# Reading a Helical Binder Against a DUF5318 Protein

## The target and its site

Our target today is a DUF5318 domain-containing protein from Actinomycetes. DUF means "domain of unknown function", so we reason from its surface, not its biology. The binder is a 72-residue helical minibinder.

Everything here, structures and rankings alike, is computed, with each design judged on its modelled interface; nothing has been measured at the bench.

Target sequence: MWSQREVIDYALQRRSTLEALRRPGRQLARMEACDADPMLVRAAKHHGEQTKIKCPVCAKTDLVNLHYVFGEQLGQYSGRIKQTPELDKMAHEFGEFKVVVVEVCLECHWNHMILSYLLGDGVKRKPPRRQQTVEDIYG

Starting binder: QQKREFRRFIEFLLEILNNKRDRDTIYNIFFILSILARRTGETEELLDYLRENSKKRTFYRLFERFLRRRRR

Computed backbone of the complex, before any changes:
């Protein structure tokens, strides 16, 4: 329901990186681009959202997206990974926060930023401590 | 304008980093910071900013080691 604000789209950088990998003799650059940390791969495996976009490097599997949330109003939830159906509720509850989307290939470990944006109405809310406890159990 | 928003986002993440002790969240912030630094070519500027504006010099050293480990 909330519109995305302050959108930063990383598609041009992504394309540039991929074009550089296609040059002859660039096998070392592929290893450097497909350098997802084991913890990032684990996060993508357990908390990622499946896409239908095939990995642009290996073409063996579809990419997984991670949605990180950051915000002063988020308190202890800042820096966590969420599923997209949760984001609108969080924007309502916390007012405003930033979303950062990262794609990861579980096969070759390609990773890149896709998008970052601000979500919510810009009205600051005081974090509800007791509701956060309930959300920690169910969210 | 894009660079101003990039700097504002980095400052926002660093403020969160200064108030966090959860290791998973710290690493998540480091992952995002490293990706942003590569995009802008401003890794040294980011490291300098961490050193000068952080109450936790260990985060500067930890992030530097984090960047080195990614090179394998």
């Amino acid at each position: 329901m909330w519109s995305q604000r302050e959108v930063i789209d990383y598609a041009l950088q992504r394309r540039s990186t991929l074009e550089a990998l296609r040059r002859p003799g660039r096998q070392l650059a592929r290893m450097e681009a497909c350098d997802a940390d084991p913890m990032l791969v684990r996060a993508a495996k357990h908390h990622g959202e499946q896409t239908k976009i095939k990995c642009p490097v290996c073409a063996k599997t579809d990419l997984v997206n991670l949605h990180y949330v950051f915000g002063e109003q988020l308190g202890q939830y800042s820096g966590r990974i969420k599923q997209t159906p949760e984001l609108d509720k969080m924007a309502h509850e916390f007012g405003e926060f930033k979303v950062v989307v990262v794609e990861v290939c579980l096969e070759c470990h390609w990773n890149h930023m896709i998008l970052s944006y601000l979500l919510g109405d810009g009205v600051k809310r005081k974090p509800p401590r007791r509701q956060q406890t309930v959300e920690d159990i169910y969210g | 304008q894009q660079k101003r928003e990039f700097r504002r986002f980095i400052e926002f993440l660093l403020e969160i980093l200064n108030n966090k002790r959860d290791r998973d969240t710290i690493y998540n912030i480091f992952f995002i910071l490293s990706i942003l630094a590569r995009r802008t070519g401003e890794t040294e500027e980011l490291l300098d900013y961490l050193r000068e504006n952080s109450k936790k010099r260990t985060f500067y050293r930890l992030f530097e080691r984090f960047l080195r480990r990614r090179r394998r």

The site has three parts. In the middle, the target's strands offer a greasy surface: Y68, F70, V100, V102 and M113. To one side is a loop with two acids, D35 and D37. To the other is a glycine-rich loop around G75 to G79, which offers mostly backbone. The starting binder covers all this largely with its first two helices. We change it step by step, always comparing with the incumbent, the best design so far.

## The glycine loop and helix 1

We begin with the double mutant K20N/I29V. K20 sits in the loop between the binder's helices 1 and 2, and its side chain hydrogen-bonds to the target's G75 backbone. I29, in helix 2, packs against target F70. The predicted effect is positive, and this mutant becomes the incumbent. N20 now only grazes G75 and S78, V29 still packs on F70, and the neighbouring I32 picks up M113. A hydrogen bond is lost, yet the design improves; the contacts don't explain that, and the two mutations are not separated.

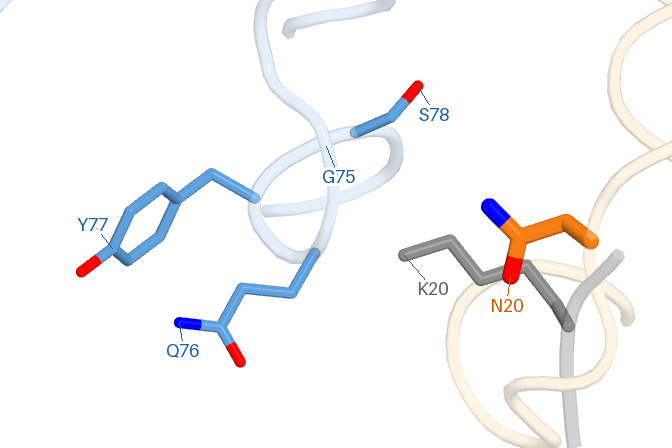
Close-up of K20N, with the old side chain in gray, the new one in orange and target residues G75, Q76, Y77 and S78 in blue. Dashes in these pictures mark polar contacts in a single prediction; only those that persist from model to model count as bonds in the text.

Next is F12E. F12, in helix 1, lies against the target's F70, G71 and K98. Swapping an aromatic ring for a charged acid sounds drastic, but by the score the mutant is level with the incumbent, which stays. E12 gives up the packing and makes a side-chain hydrogen bond to the backbone of G71. Perhaps that polar contact offsets the lost greasy one.

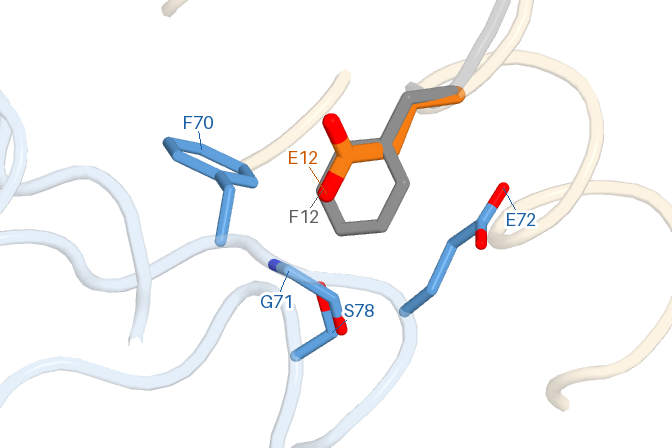
Close-up of F12E, the old binder laid onto the new pose, with target residues F70, G71, E72 and S78.

Now F6N/N19K, also in helix 1. F6 makes only slight contact with target I8 and Y10, and N19 has no steady contact at all. This mutant, too, ranks about even, and the incumbent stays. N6 is as loosely placed as F6 was, while K19 forms a salt bridge with the target's E72. Opposite charges do meet, but the predicted benefit is nil, perhaps because the pair adds little to the interface as a whole.

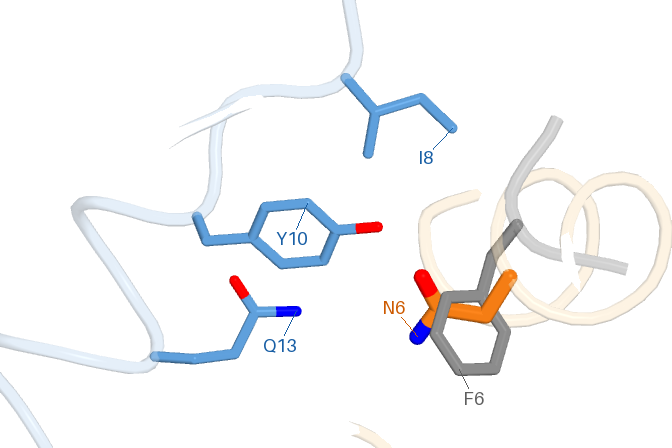
Close-up of F6N, with target residues I8, Y10 and Q13.

## The greasy centre under helix 2

I35T takes us to the middle of helix 2, where I35 packs on the target's V102 and M113. The mutant is inferior by the score, and the incumbent holds. The model no longer places the binder with confidence, so there are no new contacts to trust. Threonine is smaller and more polar than isoleucine, a likely poor match for a greasy spot.

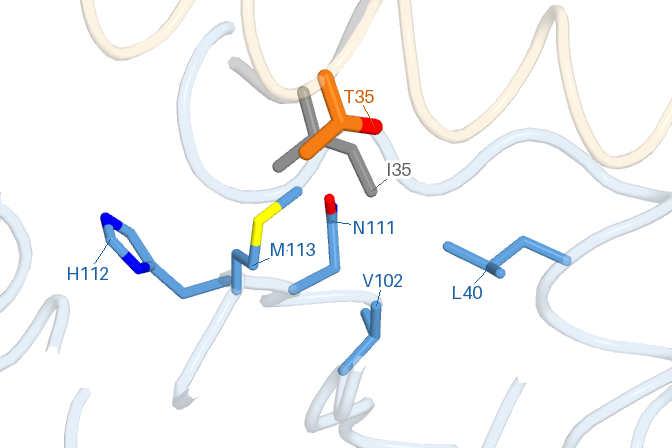
Close-up of I35T, with target residues L40, V102, N111, H112 and M113.

Consider F9Q/I32V. F9, in helix 1, packs on target I8, K98, V100 and S116; I32, in helix 2, packs on Y68, F70, V100 and M113. The predicted effect is negative, so the incumbent is unchanged. Again the binding pose is too uncertain to read. Glutamine's polar side chain probably suits F9's largely greasy surroundings badly, but this mutant alone can't divide the blame.

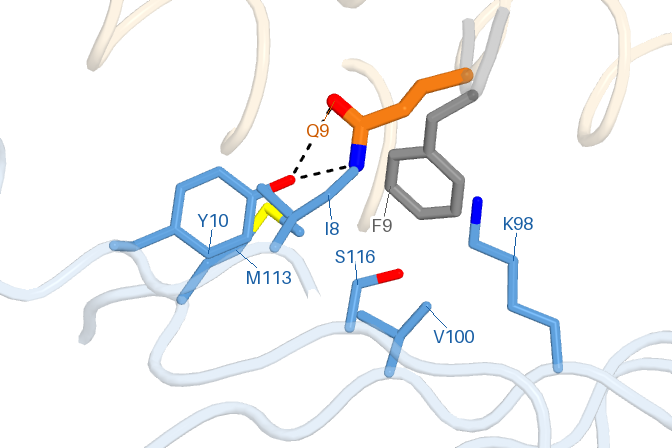
Close-up of F9Q, with target residues I8, Y10, K98, V100, M113 and S116.

So here is I32V by itself, with the same four contacts at stake. It ranks worse, and the incumbent remains. V32 keeps Y68, F70 and V100 but loses M113, even as R8 elsewhere gains a salt bridge with the target's E6. Valine is one carbon shorter than isoleucine, which may be enough to leave M113 out of reach.

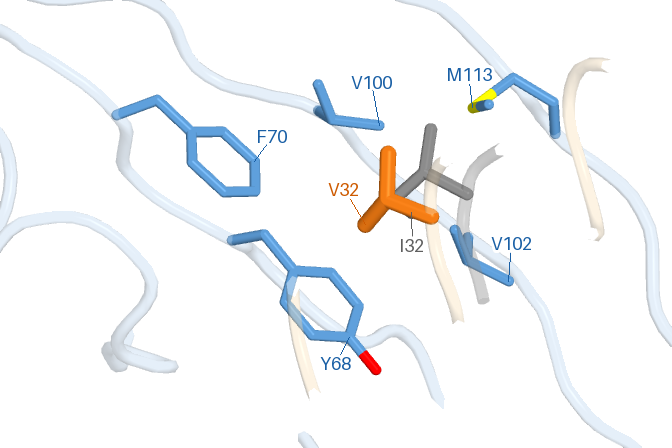
Close-up of I32V, with target residues Y68, F70, V100, V102 and M113.

## The acidic loop

The mutant F31I/L62R moves toward D37. F31, in helix 2, packs on the target's D37 and M39; L62, in helix 4, has no steady target contact. By the score this mutant is far superior, and it takes over as incumbent. I31 packs on D37 and L40, and R62 still touches nothing steadily. Nearby, Y27 now packs on D37 and hydrogen-bonds to it, and F9 gains M113. The smaller isoleucine may leave Y27 more room, though the two mutations were never tested apart.

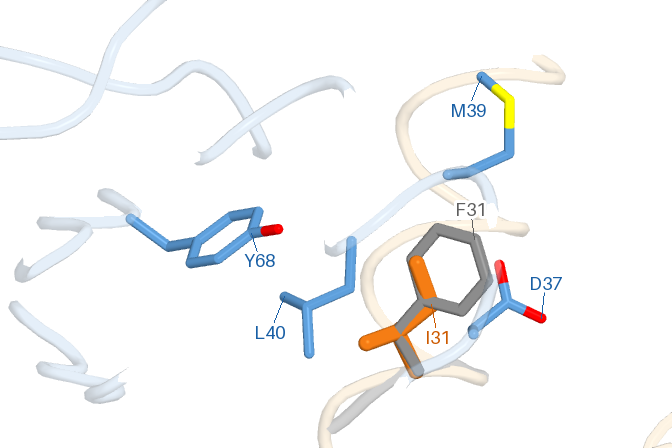
Close-up of F31I, with target residues D37, M39, L40 and Y68.

With R38F we go to the far end of helix 2, where R38 makes a salt bridge with the target's D35. Removing it puts an aromatic ring beside an acid. The mutant ranks better and becomes the incumbent. F38 hardly meets D35, but the binder's R70 and R71 now both form salt bridges with it. The acid still has positive partners, which may be why losing R38 costs nothing in the prediction.

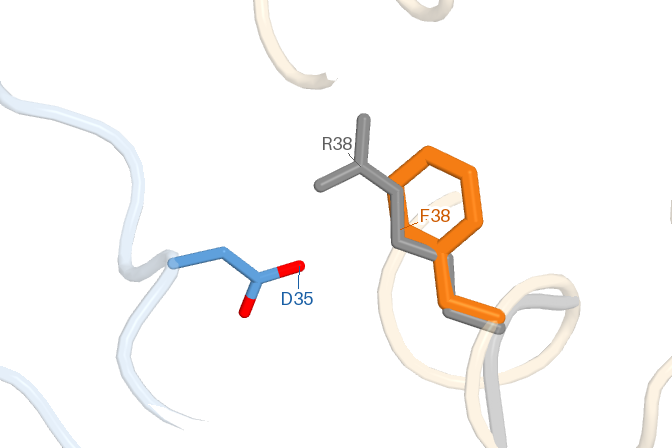
Close-up of R38F, with target residue D35.

## Back to the glycine loop, and across the centre

T25N is at the start of helix 2. T25's side chain hydrogen-bonds to the backbone of target S78. The predicted effect is negative, and the incumbent stays. N25 keeps that hydrogen bond and even adds packing on S78 and G79, while R70 loses its packing on D35. The local contacts look richer, so they don't explain the drop.

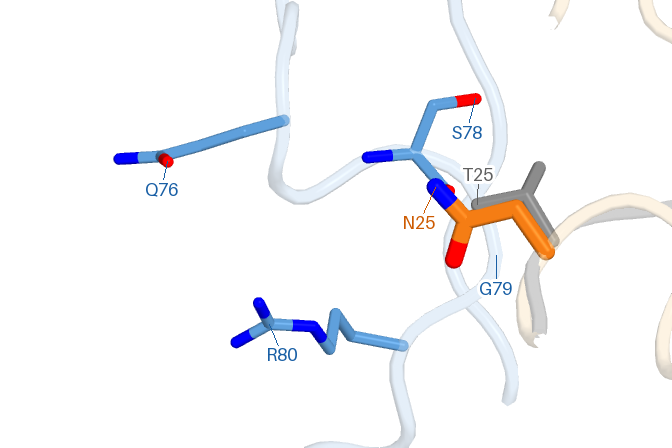
Close-up of T25N, with target residues Q76, S78, G79 and R80.

T25N returns with a partner in T25N/T40M. T40, at the end of helix 2, only brushes the target's Q13. This mutant is far inferior by the score, leaving the incumbent in place. N25 hydrogen-bonds to the backbone of Q76 and S78 and packs on S78, G79 and R80; M40 packs on Q13. Meanwhile E5 loses I8, I32 loses M113 and R71 loses E32. Contacts gained at the edge may not make up for those lost elsewhere, and T40M's own share is unknown.

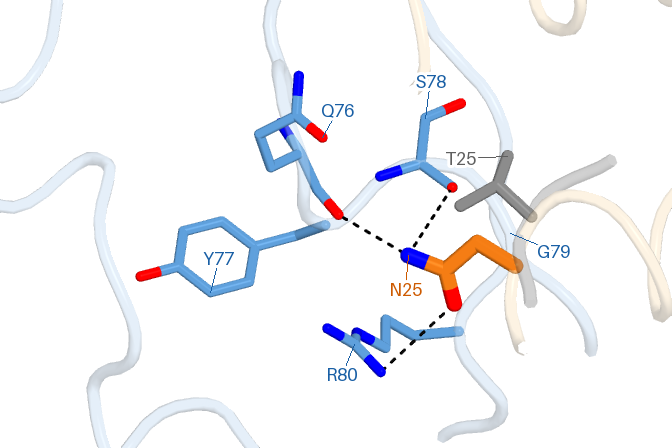
Close-up of T25N in the T25N/T40M mutant, with target residues Q76, Y77, S78, G79 and R80.

Q2A, near the start of helix 1, replaces a residue that lightly touches target I8 and D9. Predicted binding is essentially unchanged, and the incumbent is kept. A2 has no steady contact, and R70's packing on D35 drops out. Q2 had little hold on the target, so there was probably little to lose.

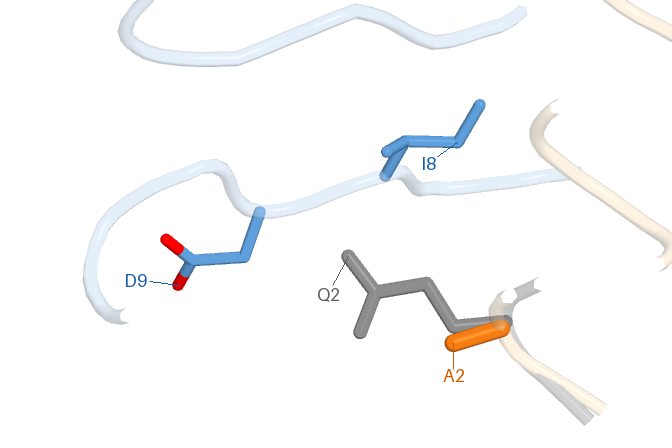
Close-up of Q2A, with target residues I8 and D9.

In T25N/I32V, we pair two positions already met: T25 with its hydrogen bond to the S78 backbone, and I32 with its packing on Y68, F70, V100 and M113. The mutant ranks far worse, and the incumbent stands. N25 again reaches the backbone of Q76 and S78, but V32 is left with only Y68 and F70. Less greasy contact at the centre is a plausible part of the loss, since each mutation also ranks worse alone.

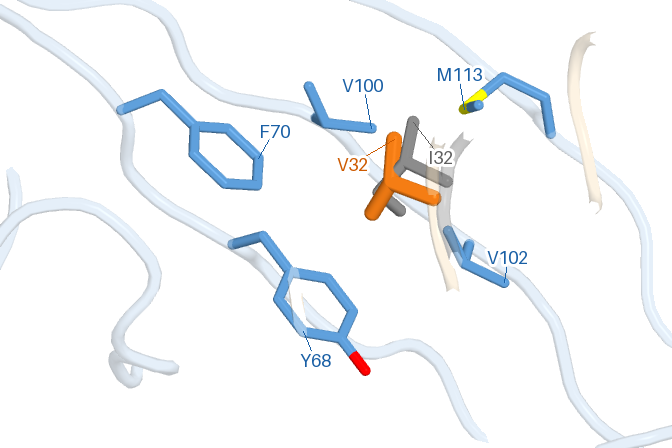
Close-up of I32V in the T25N/I32V mutant, with target residues Y68, F70, V100, V102 and M113.

F9I/I32T changes the same central region from both helices. F9 packs on I8, K98, V100 and S116, and I32 on its usual four. The predicted effect is strongly negative; the incumbent holds. I9 keeps I8 and K98, while T32 keeps only V100. Both new side chains are smaller, and threonine is more polar too, so the centre is probably less well filled. Which mutation costs more, we can't say.

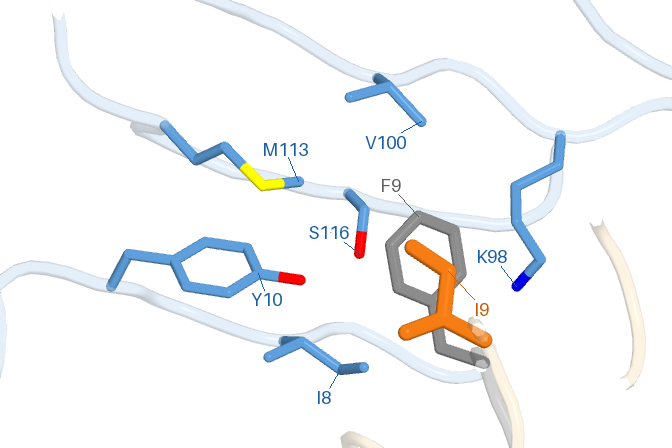
Close-up of F9I, with target residues I8, Y10, K98, V100, M113 and S116.

## Around D37, H112 and D35

Y27W tests one aromatic residue against another. Y27, in helix 2, hydrogen-bonds to target D37 and packs on D37 and M39. The mutant is inferior by the score, so the incumbent stays. W27 packs on M39 alone, and R70 loses its packing on D35. The missing polar contact with D37 is the likely reason.

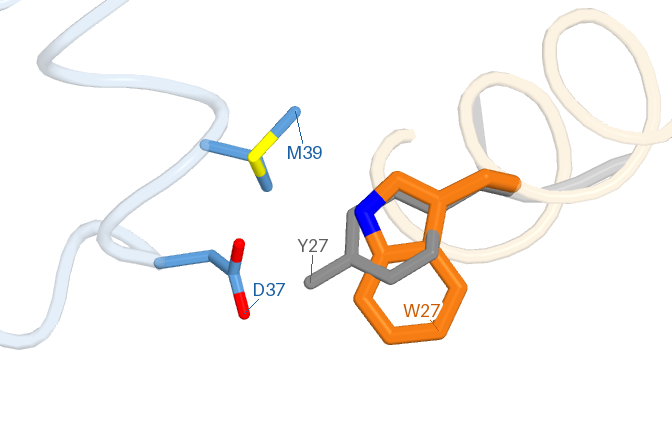
Close-up of Y27W, with target residues D37 and M39.

Then I35M/R39H. I35 packs on V102, H112 and M113. R39, also in helix 2, packs on target T17 and H112, hydrogen-bonds to the backbone of A33 and N111, and forms a salt bridge with D35. The mutant ranks worse and is not carried forward. M35 keeps its three contacts and adds N111; H39 turns to Y10, H112 and M113, and R71's salt bridge with D35 goes too. Histidine is shorter than arginine and often uncharged, so it may serve D35 poorly, though M35 could share the blame.

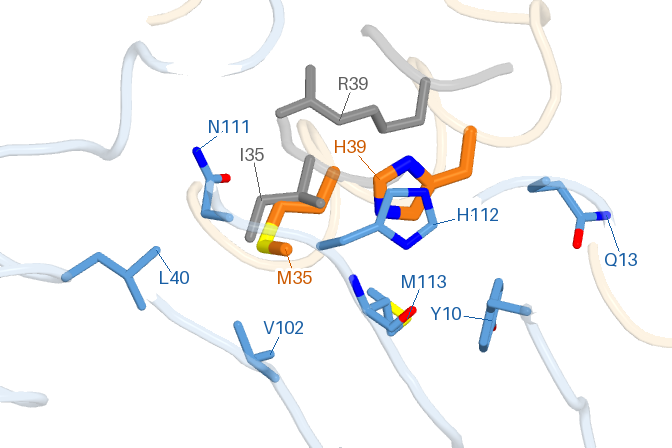
Close-up of R39H and I35M, with target residues Y10, Q13, L40, V102, N111, H112 and M113.

F12E comes back in F12E/T25N. F12 packs on F70, G71 and K98, and T25 holds the S78 backbone. The predicted effect is heavily negative, and the incumbent remains. E12 scarcely touches K98 and lacks the G71 hydrogen bond seen earlier. N25 bonds to the backbone of Q76 and S78, and D22 gains a salt bridge with the target's R80. Losing F12's packing without a polar replacement may contribute, alongside whatever T25N costs.

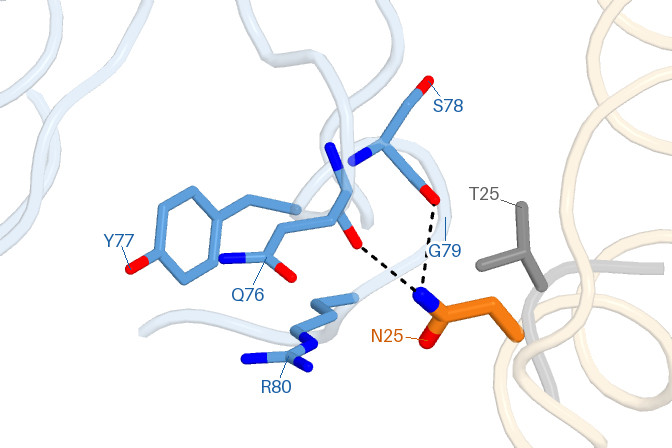
Close-up of T25N in the F12E/T25N mutant, with target residues Q76, Y77, S78, G79 and R80.

I35L/L36P alters two neighbours in helix 2: I35 on V102, H112 and M113, and L36 on Y10 and M113. By the score it is far inferior, and the incumbent is untouched. L35 loses H112, P36 packs only on H112, and R39 loses its hydrogen bonds to the A33 and N111 backbone. Proline disturbs helices, so it is the likelier culprit, but the pair isn't separated.

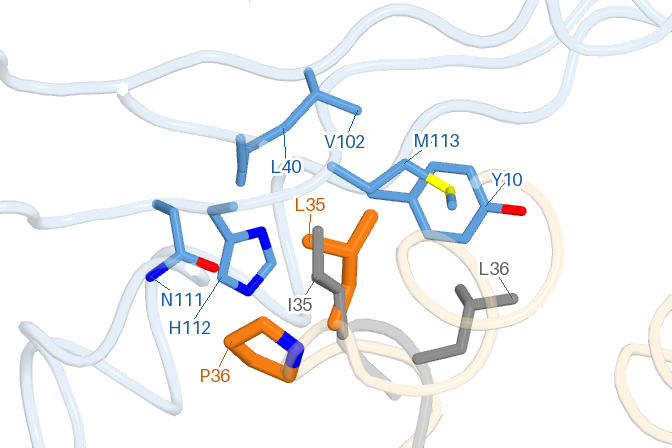
Close-up of I35L and L36P, with target residues Y10, L40, V102, N111, H112 and M113.

For Y27E/I35V, the contacts at stake are Y27's with D37 and M39, and I35's with V102, H112 and M113. The mutant ranks worse; we keep the incumbent. V35 retains all three contacts, whereas E27 barely meets M39 and loses D37. An acid facing an acid should be repelled, which probably matters here, though V35 isn't cleared.

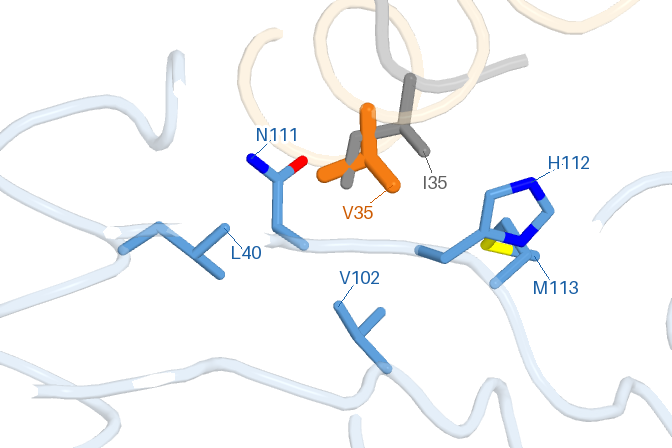
Close-up of I35V, with target residues L40, V102, N111, H112 and M113.

R8N/R70Y pairs helix 1 with helix 4. R8 just brushes target E6; R70 packs on D35 and D37, with a salt bridge and a backbone hydrogen bond to D35. The predicted effect is negative, and the incumbent stays. N8 touches nothing steadily. Y70 hydrogen-bonds to D37 and packs on D37 and P38, and R69 forms a salt bridge with D37. Tyrosine has no positive charge to offer D35, a likely cost, although R8N may contribute.

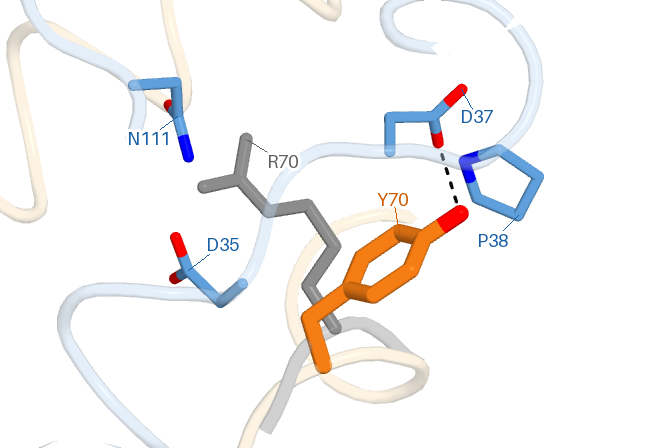
Close-up of R70Y, with target residues D35, D37, P38 and N111.

## The design we end with

The overall best is the mutant that R38F produced. It carries K20N, I29V, F31I, L62R and R38F, ranks far better than the start, and has a confidently predicted interface.

Final binder: QQKREFRRFIEFLLEILNNNRDRDTIYNVFIILSILAFRTGETEELLDYLRENSKKRTFYRRFERFLRRRRR

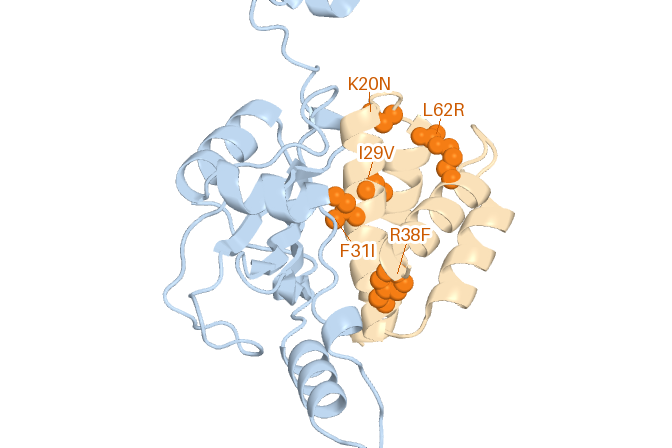
The whole final complex, target in pale blue and binder in pale orange, with the side chains that differ from the start as orange spheres.

## What this target wants from a binder

At the centre, the predictions favor greasy side chains of the right size. I32 is the clearest case: valine alone ranks worse, and valine or threonine in company does no better. I35 looks similar: threonine fails alone, while methionine, leucine and valine fail only alongside other mutations. F9 probably belongs here too, but was never changed by itself. F12 is more forgiving, since glutamate was neutral in an earlier incumbent.

At the acidic loop, they favor tyrosine at 27, where it can both pack on D37 and hydrogen-bond to it. They also favor arginines near D35, with R39, R70 and R71 in place; the evidence for R39 and R70 comes from double mutants. Position 38 can then be phenylalanine. Isoleucine at 31 arrived with L62R, so its credit is shared.

At the glycine loop, threonine at 25 is preferred to asparagine, for reasons the contacts don't show. N20 and V29 are favored only as a pair.

What to avoid, as far as the predictions go: polar or undersized residues at the centre, an acid facing D37, and probably proline within helix 2. Be wary, too, of counting contacts. Several mutants gain them at the edge and still rank worse.